Designing a nanobody against a PqqD family protein

The target is a PqqD family protein from Bacillota: MLYDKEIPKLLNIKWRYEGEGEFIIYQHPITGMLDILNPVASIIFANCDGVNSVEDICSKIQSEYVDVDRDTINEDVCSFINYLIKEEILFLV

The starting nanobody, numbered sequentially along its chain, is: EVQLVESGGGVVQPGGSLRLSCAASGFTFRDPYMYWYRQAAGIERELIASILEGDRIRYVDSVKGRFTISRDNSENTMYLQMNSLRAEDTGLYYCAAAEPKNKYQRRAYWGQGTLVTVSS

Folding the sequences together gives this model.
């Protein structure tokens, strides 16, 4: 479980927007394989910049998904960030 | 495991037509997302057409009305019909596919590309 004030930061990962800004594609630094993120995961990924907190990221998603429960957003944000930490491509400042 | 093989590229005059094919195999699920990209010399690879969830089809403005993406799931083949070809359409054309990896992301697979040259 991540605290709302934790500040995630991606390592130096090659990535870009695709599909007219709808999706992120990124390259795994070891395998070289390319993965495409869904829209919510793309927002999370792009905002893991060492400046935005978990709370900030949840708020940005909430502004795009007004009818979604905040706890659901928080669970998705934390789950994906923890996945990225486990993959060793993201750390907490 | 996933393999994509493009064919149908060649040399064509401006205003001409070509039909590209992408034979796909090795998928572990039905109806992967499918894409056509192109790459001209000195330029980064550009997404030009896609077939997404529910057979949603998208094109970039530069090819809209001239190119048609389609697929035949019984043949595991995707097509790109290219009409009214222009010199700026010259490039290496790649097909790509995306299979789910987890809840958040899909793994992208690429073909080797097929060359289209539009010369006058």
């Amino acid at each position: 479980m991540l605290y709302d004030k934790e500040i995630p930061k991606l390592l130096n990962i090659k990535w870009r927007y695709e599909g007219e800004g709808e999706f992120i594609i990124y390259q795994h630094p070891i395998t070289g394989m390319l993965d495409i993120l869904n829209p919510v995961a793309s927002i999370i990924f792009a905002n893991c910049d060492g400046v935005n907190s978990v709370e900030d990221i949840c708020s940005k998603i909430q502004s795009e998904y007004v009818d979604v429960d905040r706890d659901t957003i928080n669970e998705d944000v934390c789950s994906f960030i923890n996945y990225l930490i486990k993959e060793e491509i993201l750390f907490l400042v | 495991e996933v393999q994509l093989v493009e064919s149908g590229g060649g040399v064509v005059q401006p205003g001409g037509s070509l039909r590209l094919s992408c034979a796909a195999s090795g998928f572990t699920f039905r109806d992967p997302y499918m894409y056509w990209y192109r790459q001209a010399a000195g330029i980064e690879r550009e997404l030009i057409a896609s077939i997404l969830e529910g057979d949603r089809i998208r094109y970039v403005d530069s090819v809209k009305g001239r190119f048609t993406i389609s697929r035949d799931n019984s043949e595991n083949t995707m097509y790109l019909q290219m009409n009214s070809l222009r010199a700026e359409d010259t490039g290496l054309y790649y097909c790509a596919a995306a299979e789910p990896k987890n809840k958040y992301q899909r793994r992208a697979y690429w073909g080797q590309g097929t060359l289209v040259t539009v010369s006058s």

All structures and binding effects described here are computed predictions, not measurements.

1. Does the Y104I+R107K variant improve predicted binding over the starting design? No, it is a large regression. In the starting CDR3, Y104 lies against target A41 and F80 and hydrogen-bonds to target S79, while R107 rests on target M33 and forms a salt bridge with target D35. The variant cannot be placed reliably on the target, so its contacts are unknown. Losing either the aromatic ring or arginine's broad charged group could be responsible. The starting design remains the reference, on which the next edit is made.

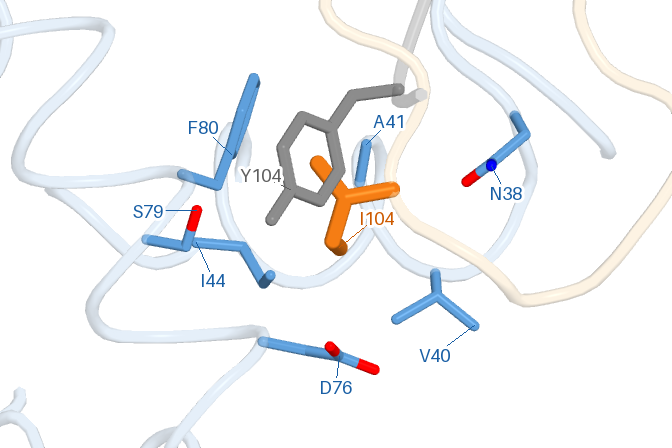
Binder edit Y104I near target N38, A41, S79 and F80, with the old side chain gray, the new one orange and target residues blue. The close-ups each come from a single predicted structure, whose polar contacts are dashed; the description keeps to bonds found in a majority of the models.

2. Would the Y59T variant be preferred over the reference for engaging the target? No; neither is predicted to bind better. This CDR2 position only grazes target E20, whether it holds tyrosine or threonine, so the ring probably contributes little. Elsewhere, binder Q105 gains a hydrogen bond to target Y83, and binder Y104 loses its bond to target S79. The edit is not kept.

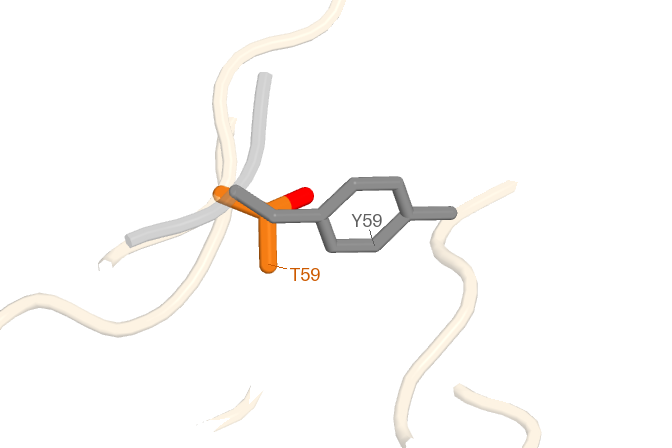
Binder edit Y59T, with no target residue close enough to draw.

3. Gain, loss or no change from A108F? A large predicted gain. In CDR3, A108 makes a backbone hydrogen bond with target L34 and touches both that residue and target I36. Phenylalanine preserves these contacts and also reaches target I25. Its ring probably covers a hydrophobic patch on the target's strands that a methyl group leaves exposed, outweighing the lost contact between binder Y35 and target I36. This variant becomes the reference.

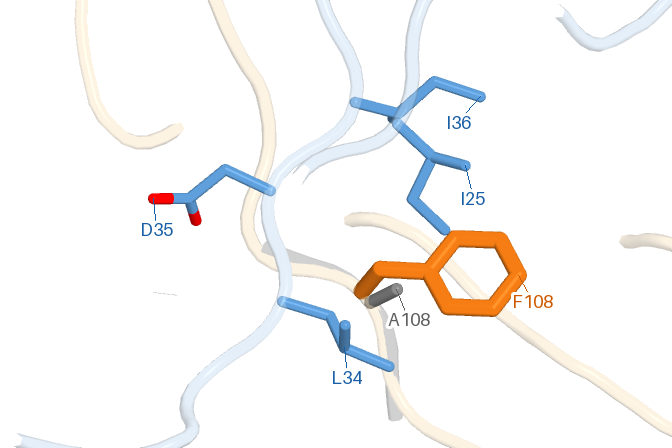
Binder edit A108F beside target I25, L34, D35 and I36.

4. Does the I57T+Y104F variant represent an improvement in binding? Yes, an improvement is predicted. Position 57 in CDR2 has no stable target contact before or after. F104 gives up the hydrogen bond to target S79 but retains the backbone bond to target N38 and the packing against target A41, S79 and F80, now joined by D76. Binder A98 and R106 also settle against target I36. The site may suit a ring without a hydroxyl, though neither edit is tested alone. Both are carried into the new reference.

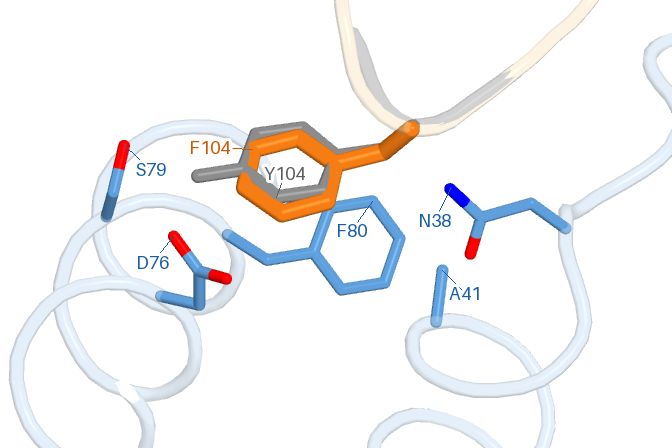
Binder edit Y104F among target N38, A41, D76, S79 and F80.

5. Would the M34L+R58K variant be preferred over the reference? No; their modelled binding is about equal. Position 34 in CDR1 makes no lasting contact with the target in either form. In CDR2, K58 reproduces the salt bridge from R58 to target E22, suggesting that either positive side chain serves here. Neither edit is kept.

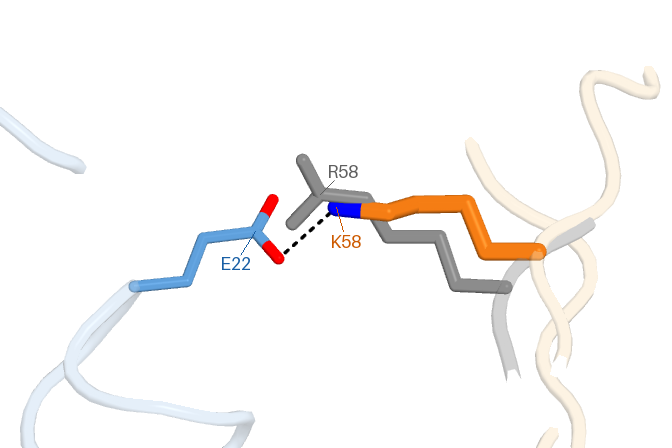
Binder edit R58K beside target E22.

6. Gain, loss or no change from R107W? A large loss in predicted binding. In the reference CDR3, R107 lies along target M33 and D35, hydrogen-bonds to the backbone of target L34 and pairs its charge with D35. Tryptophan retains only the M33 contact. Binder Q105 also loses its hydrogen bond to target D35, and binder A98 leaves target I36. A bulky neutral ring apparently cannot replace arginine's charge and hydrogen bonding at this acidic spot. The reference stands.

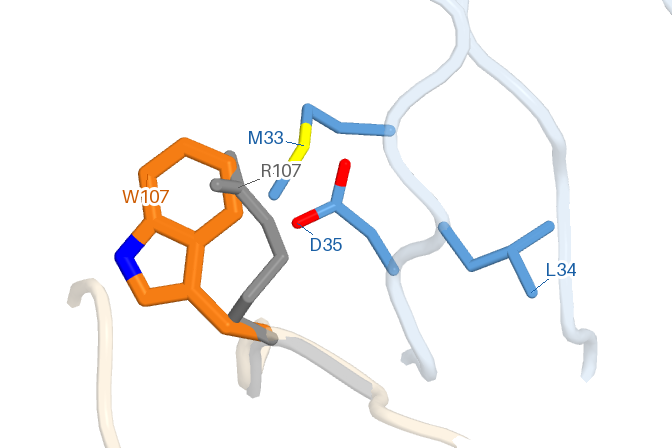
Binder edit R107W beside target M33, L34 and D35.

7. Does the T28I+D55G variant improve binding to the target? No; predicted binding is neither better nor worse. Position 28 in CDR1 and position 55 in CDR2 have no persistent target contact with either their old or new residues. That probably explains why added hydrophobicity and a removed charge matter so little. The edits are set aside.

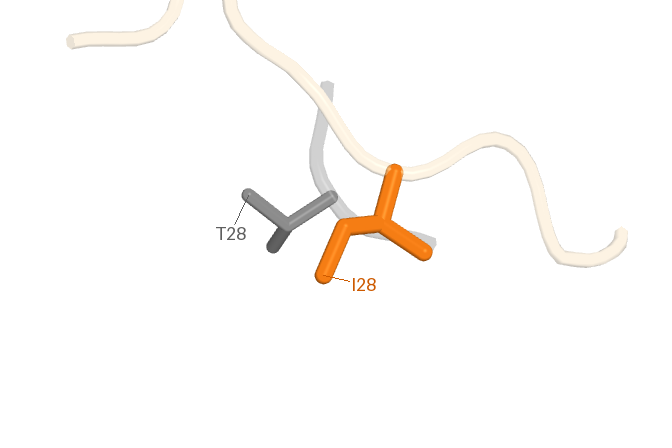
Binder edit T28I, with no target residue near enough to show.

8. Would the R58K+F108L variant be preferred for engaging the target? No, the reference is predicted to bind better and is retained. Binder K58 still pairs with target E22. Binder L108 keeps its backbone bond and packing with target L34 but loses target I25 and I36, while binder Y35 regains contact with I36. Since R58K is tolerated in variant 5, the likelier cause is that leucine covers less of the hydrophobic patch.

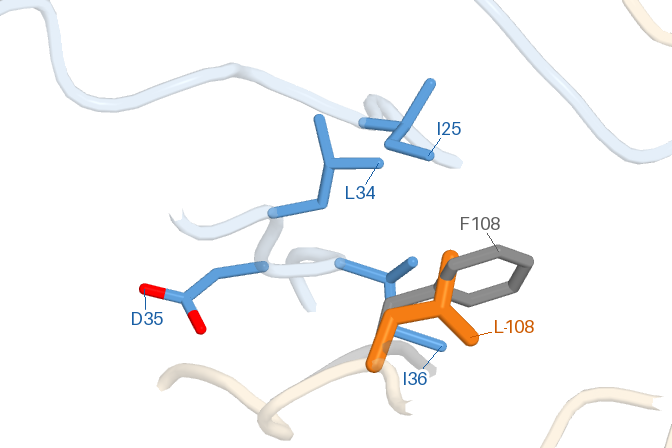
Binder edit F108L beside target I25, L34, D35 and I36.

9. Gain, loss or no change from F104V+F108Y? A large computed loss. In the reference, these CDR3 rings occupy separate sites, F104 by target A41 and F80, and F108 by target I25, L34 and I36. No dependable bound arrangement emerges for the variant. Valine may be too small for the first site, and tyrosine's hydroxyl may be unwelcome at the second, but the effects cannot be separated. Neither edit is kept.

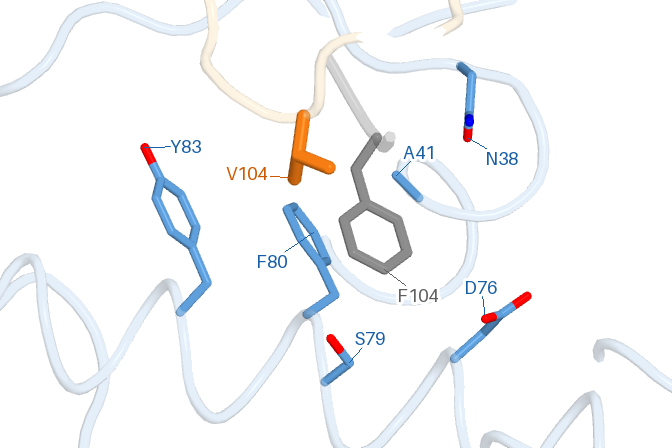
Binder edit F104V, with the variant laid onto the reference's pose, near target N38, A41, D76, S79, F80 and Y83.

10. Does the R106M+R107K variant represent an improvement? No, a large regression is predicted. In CDR3, M106 keeps the backbone bond and packing that R106 makes with target I36, and adds target F23 and N38. K107, however, holds none of arginine's contacts with target M33, L34 and D35. The nanobody shifts, bringing its Y33, Y35 and R58 against target F23, G19 and E20, respectively, and losing the salt bridges from its R58 to target E22 and its K101 to target D35. Positive charge alone seems insufficient at 107, although R106M may share the blame. The reference is unchanged.

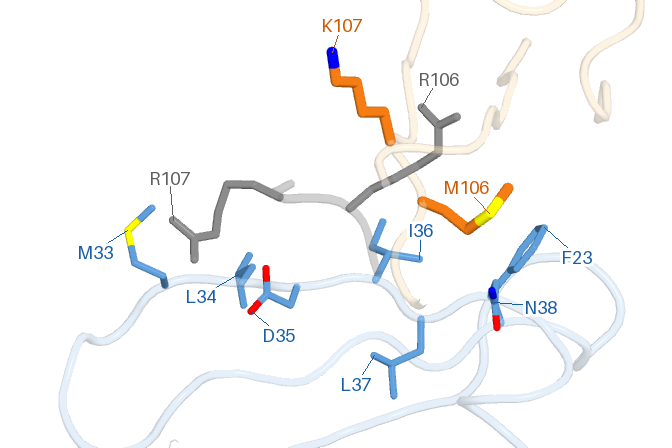
Binder edits R106M+R107K beside target F23 and the stretch from M33 to N38.

11. Would the Q105L+R107N variant be preferred over the reference? No, the reference is expected to bind far better. In CDR3, L105 still lies against target D35, L37 and Y83, but cannot make glutamine's hydrogen bonds to target Y26 and D35. The short, neutral N107 offers only a hydrogen bond to D35 in place of arginine's salt bridge and other contacts. Binder K101 loses its salt bridge to D35 too. The weakened polar network is a plausible cause, with neither edit isolated, and both are dropped.

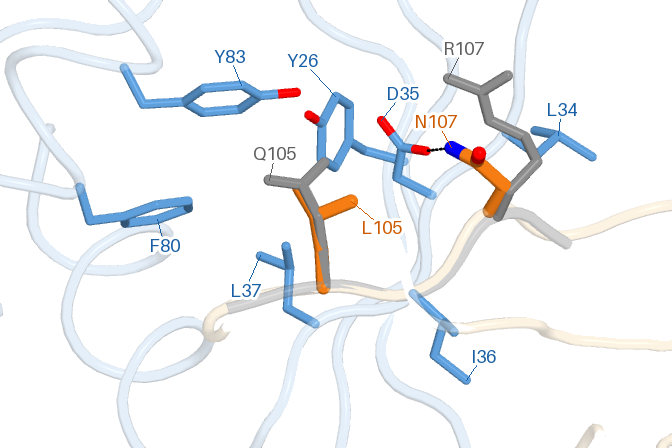
Binder edits Q105L+R107N near target Y26, L34, D35, L37 and Y83.

12. Gain, loss or no change from R106Y+F108Y? A large predicted loss. In CDR3, Y106 keeps the backbone bond to target I36 but no longer packs against it, and binder A98 also loses touch with I36. Binder Y108 makes the same contacts as phenylalanine, with target I25, L34 and I36. These modest changes do not readily explain so large a drop. Placing a hydroxyl on a hydrophobic patch may be costly, but either edit could be responsible. The reference stays.

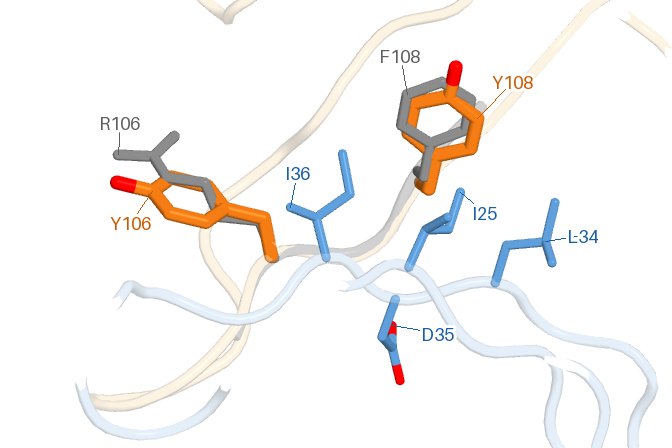
Binder edits R106Y+F108Y beside target I25, L34, D35 and I36.

13. Does the R30S+F108L variant improve binding to the target? No, modelled binding is far worse, and the edits are discarded. Position 30 in CDR1 has no regular target partner before or after. Binder L108 touches target L34 and I36 but misses I25. Binder Y35 gains packing with target I36 while binder A98 and R106 lose it, and framework Y37 stops packing against target E18. Poorer coverage of the patch probably contributes, though it is unclear whether R30S is why the drop exceeds that of variant 8.

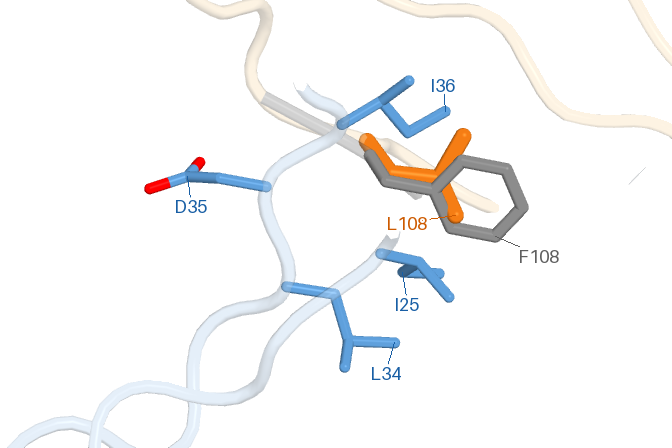
Binder edit F108L with target I25, L34, D35 and I36.

14. Would the F108Q variant be preferred for engaging the target? No, the reference has far better predicted binding and is retained. Binder Q108 preserves the backbone bond to target L34 and contact with target L34 and I36, but loses I25. Binder Y35 takes over from A98 and R106 against target I36. This lone edit isolates position 108, where a flexible polar amide appears a poor match for aliphatic side chains.

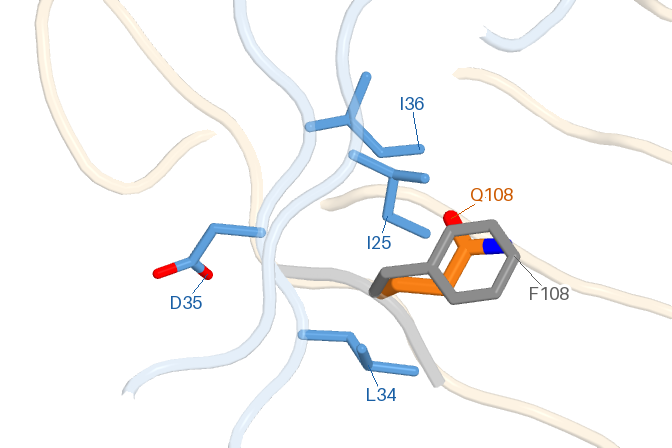
Binder edit F108Q beside target I25, L34, D35 and I36.

15. Gain, loss or no change from F108A? A large loss in computed binding. Restoring the starting alanine leaves only the backbone bond and packing with target L34. Binder A98 and R106 no longer pack against target I36, nor binder Y37 against target E18. The result mirrors variant 3, and because the backbone bond survives in both directions, the benefit most likely comes from the ring. F108 stays.

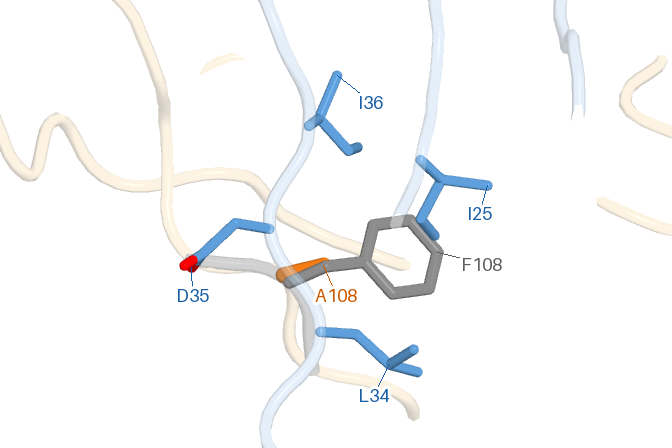
Binder edit F108A beside target I25, L34, D35 and I36.

16. Does the T28I+F108L variant represent an improvement? No, it is a predicted regression. Position 28 in CDR1 again stays out of the interface, as in variant 7, which points to F108L. This time leucine reaches target I25 and L34 but loses target I36, which binder Y35 now touches. Reaching I25 therefore seems insufficient, and phenylalanine's advantage may lie in spanning the whole patch at once. The reference holds.

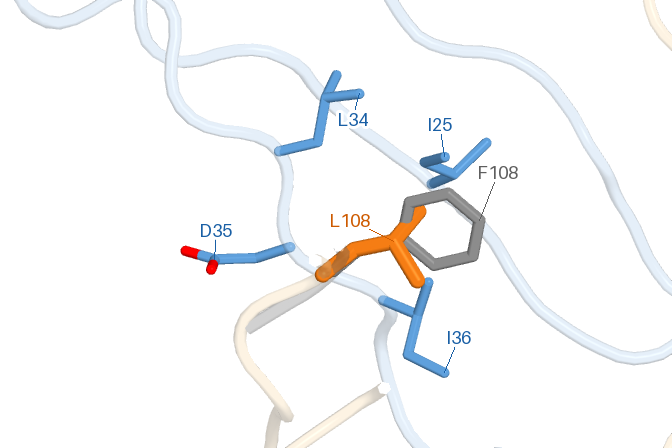
Binder edit F108L near target I25, L34, D35 and I36.

17. Would the K101L variant be preferred over the reference? No; neither is expected to bind better. In CDR3, K101 forms a salt bridge with target D35 and a hydrogen bond with target Y83, whereas leucine only brushes them. These bonds appear dispensable, perhaps because they barely repay the cost of drawing lysine out of water, or because binder Q105 and R107 already engage D35. The edit is not adopted.

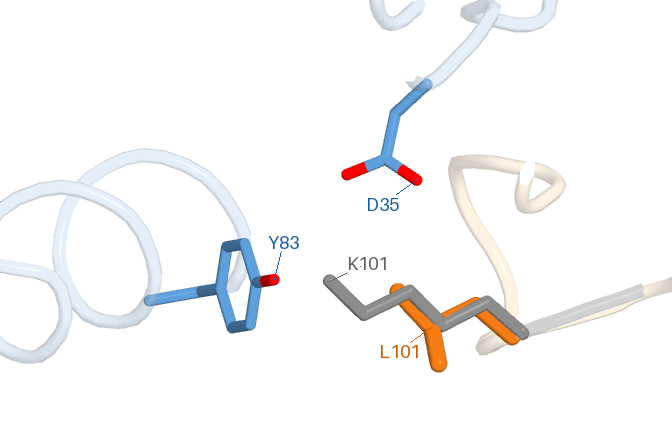
Binder edit K101L beside target D35 and Y83.

18. Gain, loss or no change from K101L+F108L? A predicted loss. Binder L101 again trades lysine's bonds for glancing contact with target D35 and Y83. Binder L108 holds target L34 and I36 without reaching I25, and binder Y35 returns to I36. Because K101L alone is neutral, the loss most likely comes from replacing the ring with leucine. Neither edit is carried forward.

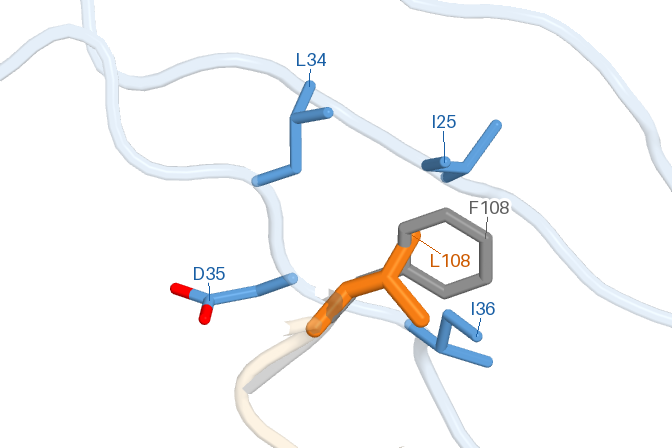
Binder edit F108L alongside target I25, L34, D35 and I36.

19. Does the E53D variant improve binding to the target? No; computed binding is about the same. The edit shortens an acidic CDR2 side chain while preserving its charge. Neither form engages the target consistently, so there is probably little to gain or lose. The reference is kept.

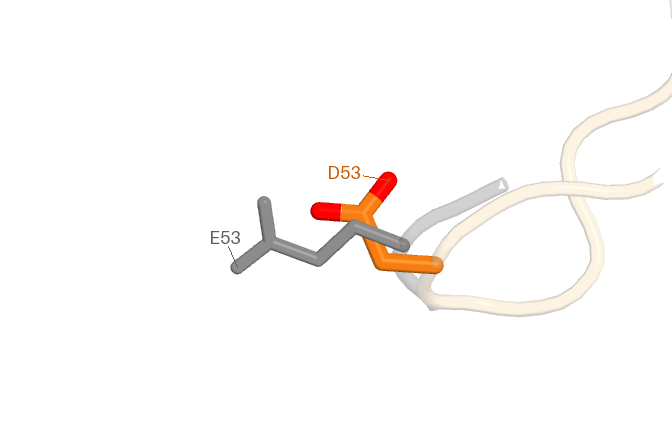
Binder edit E53D, with no target residue close enough to draw.

The best design overall is I57T+Y104F+A108F, reached in variant 4. It is predicted to bind far better than the starting nanobody, and its interface is modelled with confidence. Its sequence is: EVQLVESGGGVVQPGGSLRLSCAASGFTFRDPYMYWYRQAAGIERELIASILEGDRTRYVDSVKGRFTISRDNSENTMYLQMNSLRAEDTGLYYCAAAEPKNKFQRRFYWGQGTLVTVSS

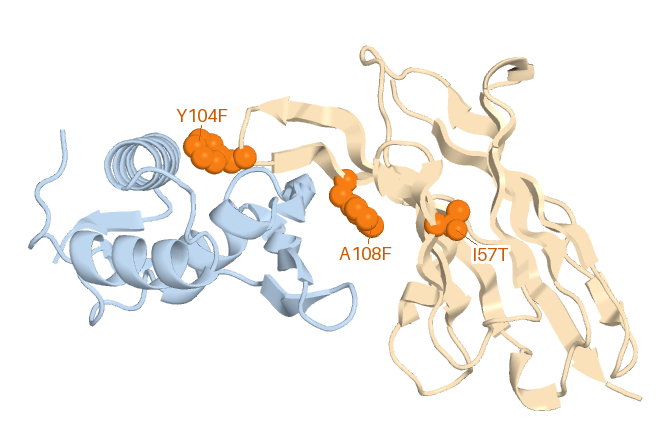
The whole final complex, with the target pale blue, the binder pale orange and side chains that differ from the start as orange spheres.

The predictions favor a binder whose CDR3 runs along the target's strand, with backbone hydrogen bonds from binder positions 104, 106 and 108 to target N38, I36 and L34, respectively. The clearest side-chain preference is phenylalanine at 108, spanning target I25, L34 and I36. Alanine and glutamine do much worse there, and every variant containing leucine or tyrosine at 108 also falls behind, though always with another edit present. At 104, the predictions favor an aromatic ring against target A41, S79 and F80, possibly best without a hydroxyl. Isoleucine and valine there appear only in paired edits that cannot be placed reliably.

Around target D35, the favored chemistry is polar. Arginine at binder 107 combines charge, reach and hydrogen bonding, and every variant replacing it has much weaker predicted binding. Binder Q105 and R106 are prudent to keep, although neither is tested alone. Supporting contacts join binder Y37 to target E18, binder K103 to target D76, and arginine or lysine at binder 58 to target E22. Binder K101 and most of the tested positions outside the interface appear tolerant. Above all, the predictions favor keeping the rings at 104 and 108 large and nonpolar, and leaving the arginine at 107 in place.